# Replacing residues in a minibinder against UPF0225 protein AHA_2459

The target was UPF0225 protein AHA_2459.

Target sequence: MQLFLWAFRSYQTSIGCWSTGTRFRYNPRPLYLSTLMARHMNKCPCGSTLSLELCCGSLHRGAAAQTPEQLMRSRYSAFVLGLGEYLVHSWHPDYLGDLTAEQLSQTDTQWDGLEIIASQGGPDDTLGMVEFKAWFMEGEARHCLHERSRFVRHQGRWVYTDGEQDPAPLRVGRNDPCPCGSGKKFKKCCG

Starting binder sequence: QGDARYFMIFLRIQGVKPFDPELYEELKALYDRMRASDDPAERERLFEEIKRRVQEFQARRRAQ

Predicted structure:
């Protein structure tokens, strides 16, 4: 169902009628300057220095996430771009509940950046974690969604399950994997 | 005004359903009442109540 958007579901994605130029198929609303500049420069919304095409866009087109952090960045970008089908696909089905791609495709939220605090999960792991702050505007006020999200392998690919809001700070031993996701021990990386 | 945070809390309520369907229905009713209200103070109070109950749910799940 969702939204004004659904009489215009075609409007947002297929009818978007925004096939022309940088007016964009990603976000039809007037944009804050930083978001507008990112789109004109073709930078990925997730805050990497890569273009969307070479970063999260590849995952949106079907490439498998290699790490939970990569998946989380792609999901943040999908929320920015209104890619509700991708959000459903990257969500573990037992945790999705009644959420639909249509509901997840809304773009009324004015996202204002992603900050990765910590991440865990390597090639041989089946459980992963990403702690992040996703910033958004509500009028002139800036707010954040602070979550420690969990990820699992489901049928061979990383998917999101659920998360803890406003989590307590992590306690990291010197020999533990670094929370930044480098794969190094904390003492050899961020310690 | 406040629509972004209502969307965020809506998403969190949906995540309750697979694990506690009874709580989910209670939270959904509070959410629907909040969205139907024209009184900003009632909307804020209901929002904070939903937030508190979701946090308690998450804490219970962690304790298991």
């Amino acid at each position: 169902m969702q939204l004004f958007l659904w009489a215009f579901r075609s409007y947002q994605t297929s009818i978007g009628c925004w096939s022309t130029g940088t007016r964009f198929r990603y976000n039809p609303r007037p944009l804050y300057l930083s978001t507008l500049m990112a789109r004109h420069m073709n930078k990925c919304p997730c805050g990497s220095t890569l273009s969307l095409e070479l970063c999260c866009g590849s995952l949106h087109r079907g490439a498998a996430a290699q790490t939970p952090e990569q998946l989380m960045r792609s999901r943040y970008s999908a929320f920015v771009l209104g890619l509700g089908e991708y959000l459903v696909h990257s969500w573990h089905p037992d945790y999705l509940g009644d959420l639909t791609a249509e509901q997840l495709s809304q773009t009324d939220t004015q996202w204002d950046g992603l900050e990765i605090i910590a991440s865990q999960g390597g090639p041989d792991d089946t459980l992963g974690m990403v702690e992040f702050k996703a910033w958004f505007m509500e009028g002139e006020a800036r707010h954040c969604l602070h979550e420690r999200s969990r990820f699992v392998r489901h049928q061979g690919r990383w998917v999101y399950t659920d998360g803890e809001q406003d989590p307590a700070p992590l306690r990291v031993g010197r020999n533990d994997p670094c929370p930044c996701g480098s794969g190094k021990k904390f003492k050899k990386c961020c310690g | 005004q406040g629509d972004a945070r209502y969307f965020m809390i809506f998403l969190r309520i949906q995540g309750v359903k697979p694990f506690d369907p009874e709580l989910y229905e209670e939270l959904k009713a509070l959410y629907d009442r909040m969205r139907a209200s024209d009184d900003p103070a009632e909307r804020e109070r209901l929002f904070e109540e939903i937030k508190r109950r979701v946090q308690e749910f998450q804490a219970r799940r962690r304790a298991q």

All structures and outcomes described here came from computation, not measurement.

## M8F and G15S

Predicted engagement of the target by the M8F/G15S mutant stayed about the same. Binder Met8 had rested on target Thr109 and Trp111, whereas Phe8 lay against target Phe79, Trp111 and Leu145. Binder Ser15 only grazed the target. The starting sequence remained the working design.

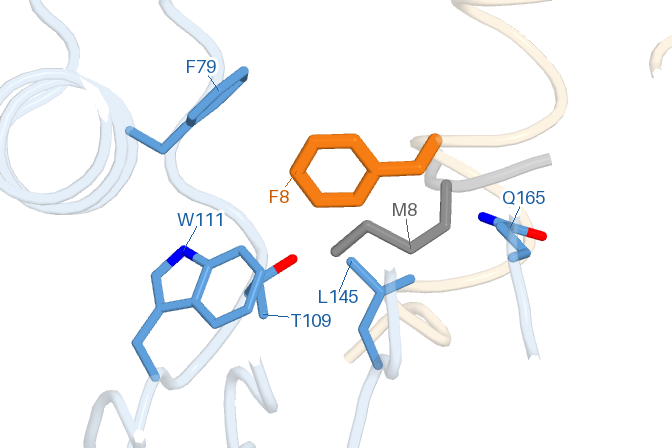
M8F near target Phe79, Thr109, Trp111 and Leu145, with the old side chain gray, the new one orange and target residues blue. Only one of the repeated predictions is pictured each time, with dashes for its possible hydrogen bonds; some don't hold up in repeat predictions, and the text doesn't count them.

## A4K and M8Q

Applied to this binder, A4K with M8Q was predicted to be severely detrimental to binding. Binder Ala4 had sat against target Phe136, and binder Met8 against target Trp111. Long polar side chains may have suited these aromatic neighbors poorly, but the mutant could not be placed reliably. It was discarded.

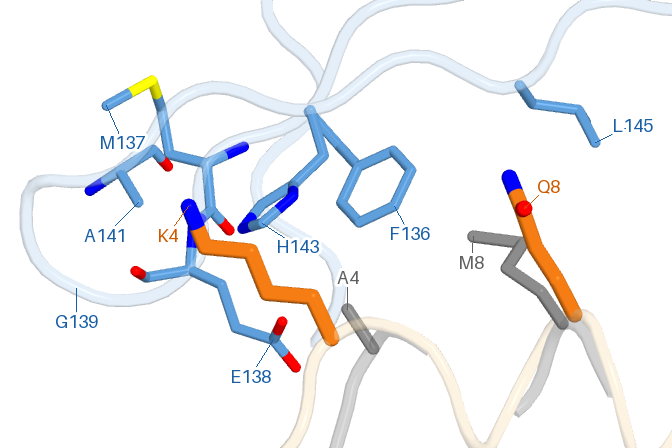
A4K and M8Q overlaid on the earlier pose, near target Phe136, Glu138 and Leu145.

## G2M and F47Y

Modelled binding under G2M and F47Y was impaired. Binder position 2 traded a faint touch on target Glu138 for one on target Asp108, and binder position 47 made no lasting contact either way. Binder Asp3 now approached target Glu138, so repulsion between the acids may have contributed. Neither replacement was kept.

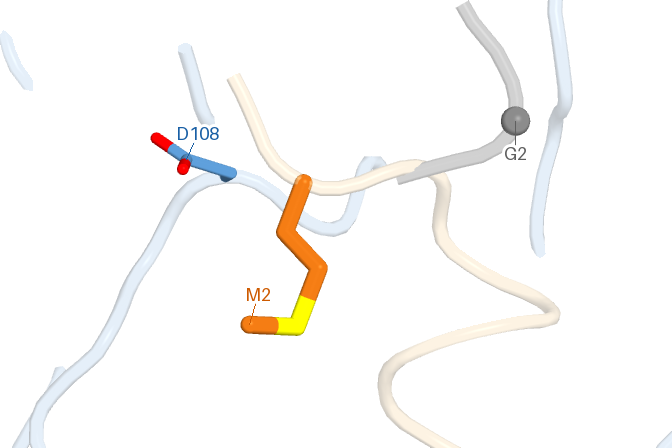
G2M near target Asp108, with the old binder overlaid on the new pose.

## P18F

The prediction for P18F was a large improvement in binding. Binder Pro18 had only brushed target Asp94 and Gly97, while Phe18 settled against that aspartate. Binder Leu11 also reached target Trp91, and binder Lys17 met target Gly97, although contacts with target Gln103 and Asp162 were lost.

The broad ring probably covered more surface, and removing a proline may have eased the first helix into a better fit. This mutant became the working design.

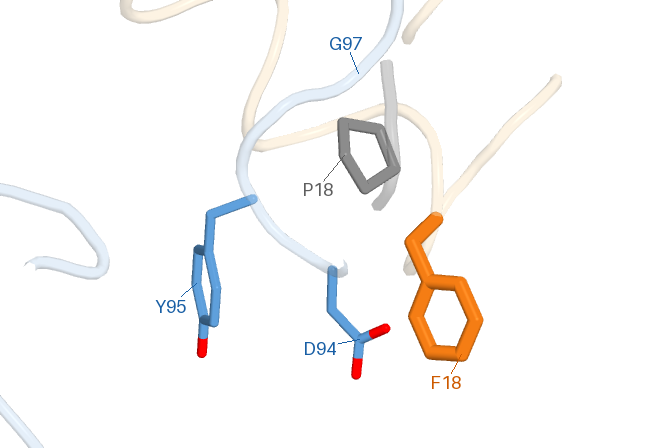
P18F beside target Asp94, Tyr95 and Gly97.

## Q14N and F19H

With Q14N and F19H introduced, binding was expected to weaken. Binder Asn14 kept glutamine's hydrogen bond to the backbone of target Asp98 and added one to that of Leu96. Binder His19 bonded to target Asp162 but gave up phenylalanine's packing against target Asp94 and Tyr95. The new polar contacts may not have repaid the lost packing, and the pair was dropped.

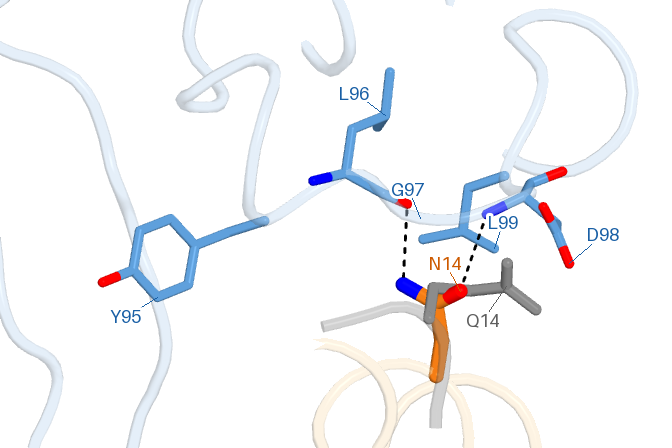
Q14N beside target Leu96, Asp98 and Leu99.

## F7W and R61Y

Computed engagement by the F7W/R61Y mutant waned. Binder Phe7 had leaned on target Phe79, but the bulkier Trp7 lay against target Gln103, Leu104 and Gln106 instead. Binder Tyr61 lost arginine's hydrogen bond to target Tyr95 and found no stable partner. Either loss could have mattered, and the working design stood.

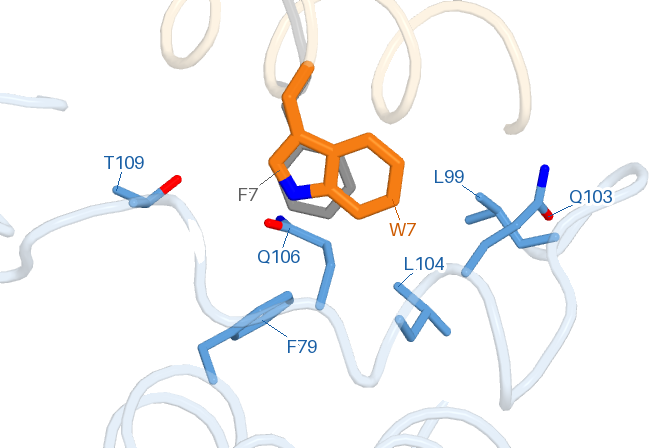
F7W among target Phe79, Gln103, Leu104 and Gln106.

## Q14N and G15S

Together, Q14N and G15S were predicted to be detrimental to binding. Binder Asn14 still bonded to the backbone of target Asp98, and binder Ser15 pressed on target Tyr95, which glycine had only skimmed. Farther away, the hydrogen bonds from binder Ala4 to target Glu138 and from binder Arg12 to target Gln165 disappeared.

Both Asn14 mutants lost that Glu138 bond, hinting that the shorter amide reseated the helix, though neither tested it alone. The pair was set aside.

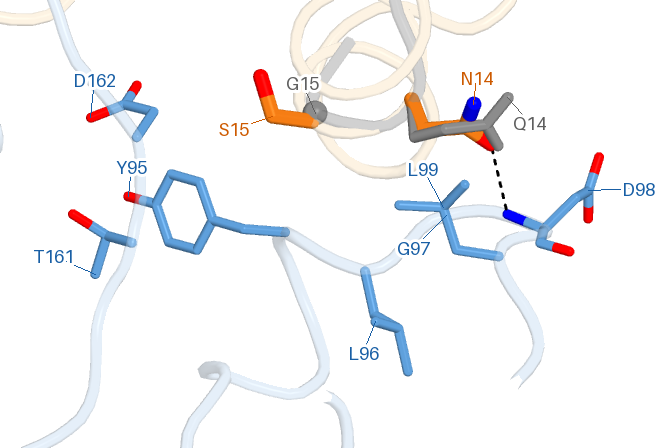
Q14N and G15S near target Tyr95, Gly97, Asp98 and Leu99.

## F10L

Under F10L, predicted binding was sharply impaired. Binder Leu10 touched target Leu99, as phenylalanine had, but the binder shifted. Its Ala4 lost target Thr109 and Glu138, and its Leu11 lost target Trp91. The ring's size and shape probably helped position the helix in a way that hydrophobicity alone could not. Phe10 stayed in the binder.

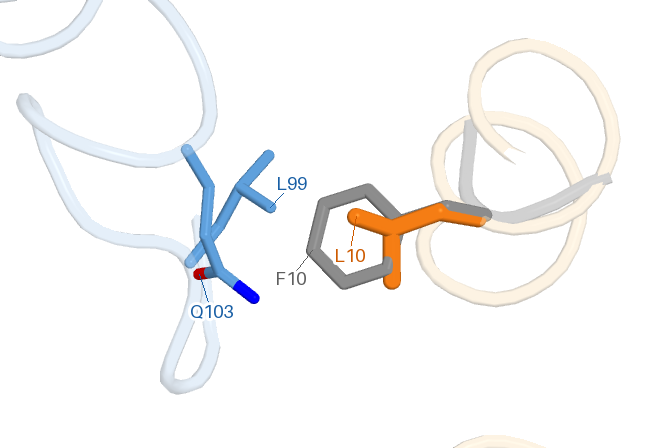
F10L near target Leu99 and Gln103, with the old binder overlaid on the new pose.

## Q58T

Q58T was a probable wash for modelled binding. Binder Gln58 had hydrogen-bonded to the backbone of target Gly163, which the shorter threonine scarcely reached. A new salt bridge between binder Arg62 and target Asp162 may have compensated. The replacement was not carried forward.

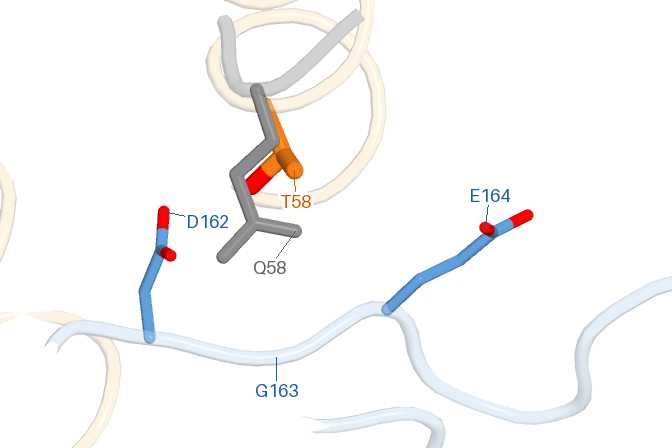
Q58T beside target Asp162, Gly163 and Glu164.

## R12Q and F19I

Once R12Q and F19I were introduced, binding was expected to weaken greatly. Binder Arg12 had formed a salt bridge with target Glu147 and a hydrogen bond with target Gln165. Neutral glutamine merely rested on the latter. Binder Ile19 hardly met target Tyr95, where phenylalanine had packed. Charge pairing and aromatic packing vanished together, so their costs could not be separated. Both replacements were rejected.

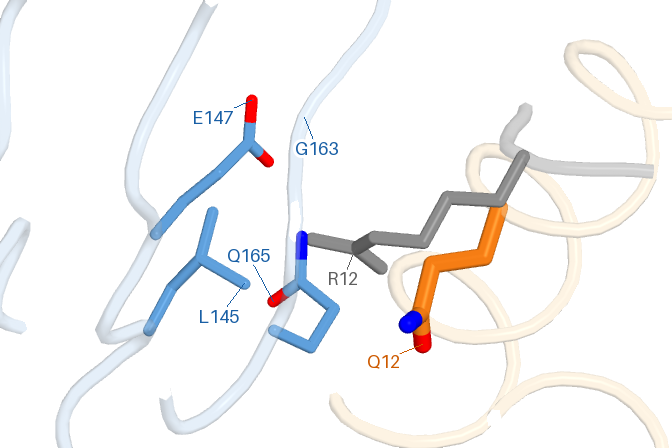
R12Q near target Glu147 and Gln165.

## Q14H

Predicted engagement by the Q14H mutant fell steeply. Binder His14 still lay on target Leu99 but lacked glutamine's hydrogen bond to the backbone of target Asp98, and the binder moved. A rigid ring probably could not place its donor where the flexible amide had. The working design kept Gln14.

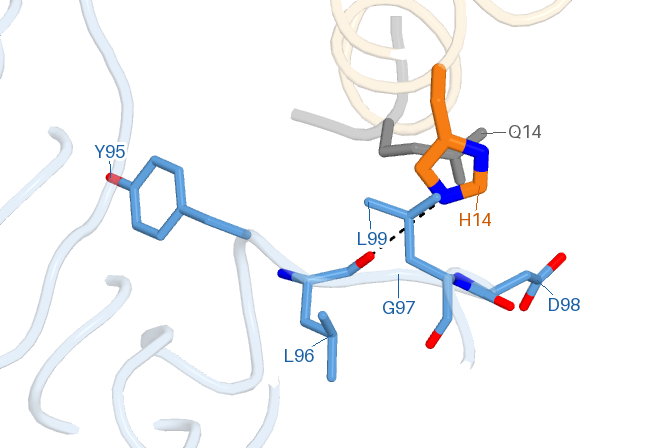
Q14H beside target Gly97, Asp98 and Leu99.

## A4R

Applied alone, A4R was predicted to be highly detrimental to binding. Binder Ala4 had nestled against target Thr109 and Phe136 while its backbone bonded to target Glu138. No trustworthy arrangement emerged for the mutant, which was dropped. Together with the earlier mutant containing A4K, this suggested little tolerance here for a long, positively charged side chain.

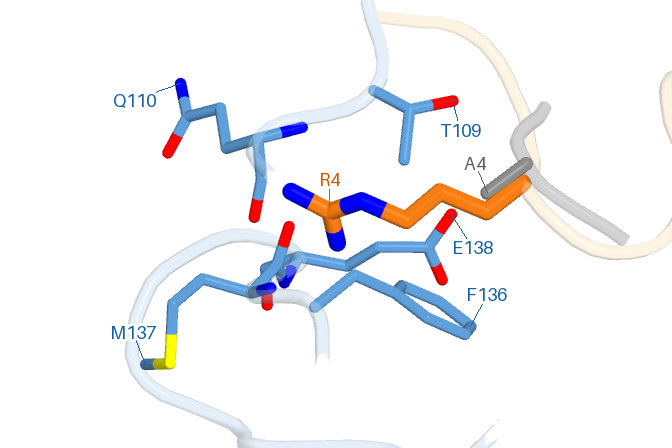
A4R overlaid on the earlier pose, near target Thr109, Phe136 and Glu138.

## R12L and F18K

Computed binding under R12L and F18K was heavily impaired. Binder Leu12 still touched target Gln165 but could supply neither arginine's hydrogen bond to it nor the salt bridge to target Glu147. Binder Lys18 gained a salt bridge with target Asp94, yet binder Leu11 parted from target Trp91 and Leu104. The new charge pairing apparently could not offset these losses, and the working design was retained.

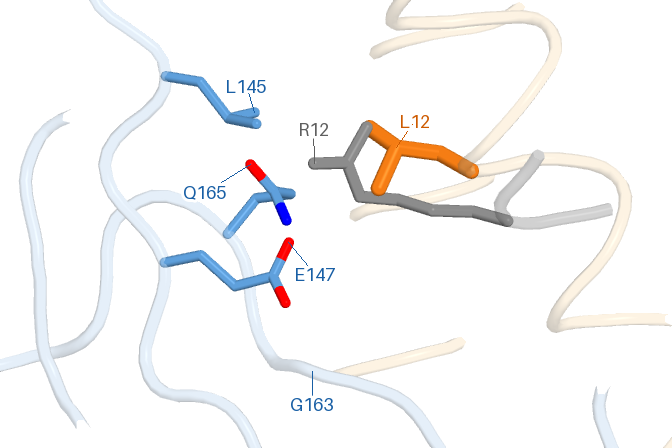
R12L near target Leu145, Glu147 and Gln165.

## D3P and M8F

For D3P with M8F, the prediction was improved binding. Binder Phe8 kept methionine's contacts with target Trp111 and Leu145 and added target Phe136. Binder Pro3 lost aspartate's backbone hydrogen bond to target Glu138, but also removed a negative charge near that acid.

Fuller aromatic packing, a stiffer loop or less repulsion could each have helped. M8F had made little difference alongside G15S in the starting sequence, so it could not be credited alone. This mutant became the working design.

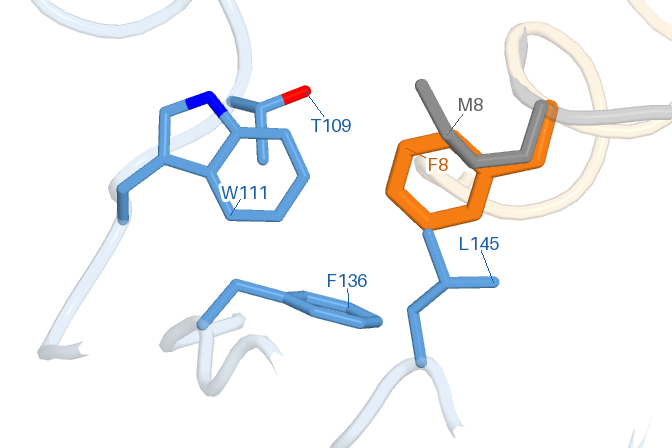
M8F among target Trp111, Phe136 and Leu145.

## Q58I and R62L

With Q58I and R62L in the binder, binding was expected to weaken markedly. Binder Gln58 had bonded to the backbone of target Gly163, and binder Arg62 had lightly touched target Glu164. Neither hydrophobic replacement held a contact, and the binder changed position. Since Q58T had surrendered the same bond at little cost, losing polarity at both sites may have mattered more than that bond. The pair was discarded.

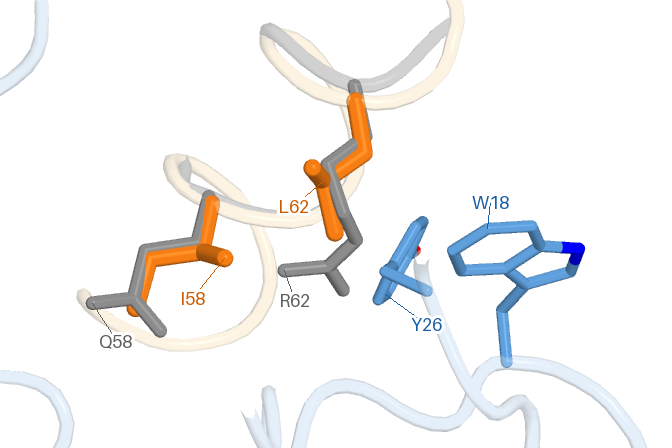
Q58I and R62L with target Trp18 and Tyr26, the old binder overlaid on the new pose.

## P3A and L11T

Modelled engagement by the P3A/L11T mutant declined. Binder position 3 only grazed target Glu138 before and after. Binder Thr11 retained leucine's contacts with target Trp91 and Leu99 but lost target Phe79, as did binder Phe7. The smaller, polar threonine probably filled this hydrophobic patch less well, although P3A may have contributed. Neither was adopted.

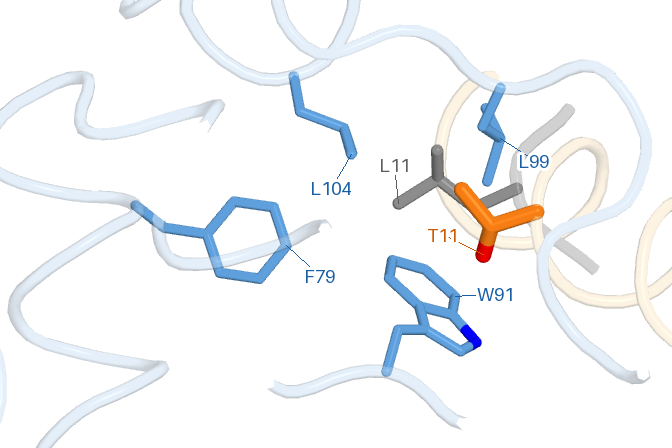
L11T among target Phe79, Trp91 and Leu99.

## The resulting design

The best design overall carried D3P, M8F and P18F. It was predicted to bind far better than the start, with a confidently modelled interface.

Final binder sequence: QGPARYFFIFLRIQGVKFFDPELYEELKALYDRMRASDDPAERERLFEEIKRRVQEFQARRRAQ

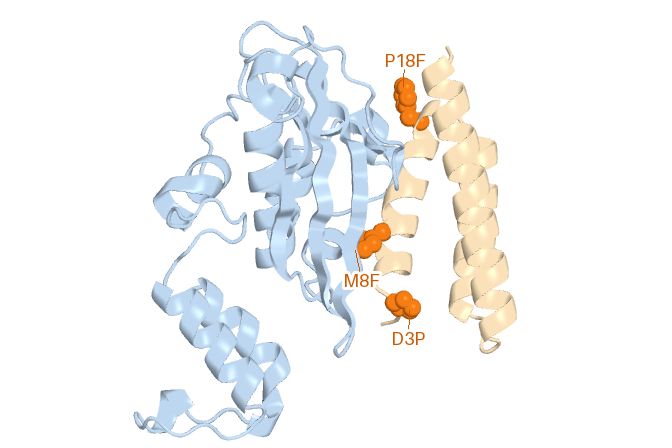
The whole final complex, with the target pale blue, the binder pale orange and the side chains from D3P, M8F and P18F as orange spheres.

## What this target wanted from a binder

The predictions favored a first helix with a closely fitted hydrophobic face. Small binder Ala4 sat against target Phe136, while binder Phe7, Phe10 and Leu11 covered target Phe79, Trp91 and Leu99. Binder Phe8, favored together with Pro3, met target Trp111, Phe136 and Leu145. Phenylalanines at binder positions 18 and 19 covered target Asp94 and Tyr95, with P18F the only replacement shown to help on its own.

Around that face, the predictions favored long polar side chains: binder Arg12 toward target Gln165, and binder Gln14 toward the backbone of target Asp98, whose side chain paired with binder Lys17. On the binder's third helix, positions 58, 61 and 62 appeared best left polar, with threonine tolerated at 58.

The clearest things to avoid in the binder were arginine at 4, leucine at 10 and histidine at 14. Paired replacements argued more tentatively against enlarging its Phe7, making its Leu11 polar, shortening its Gln14, neutralizing its Arg12 or replacing its Phe19.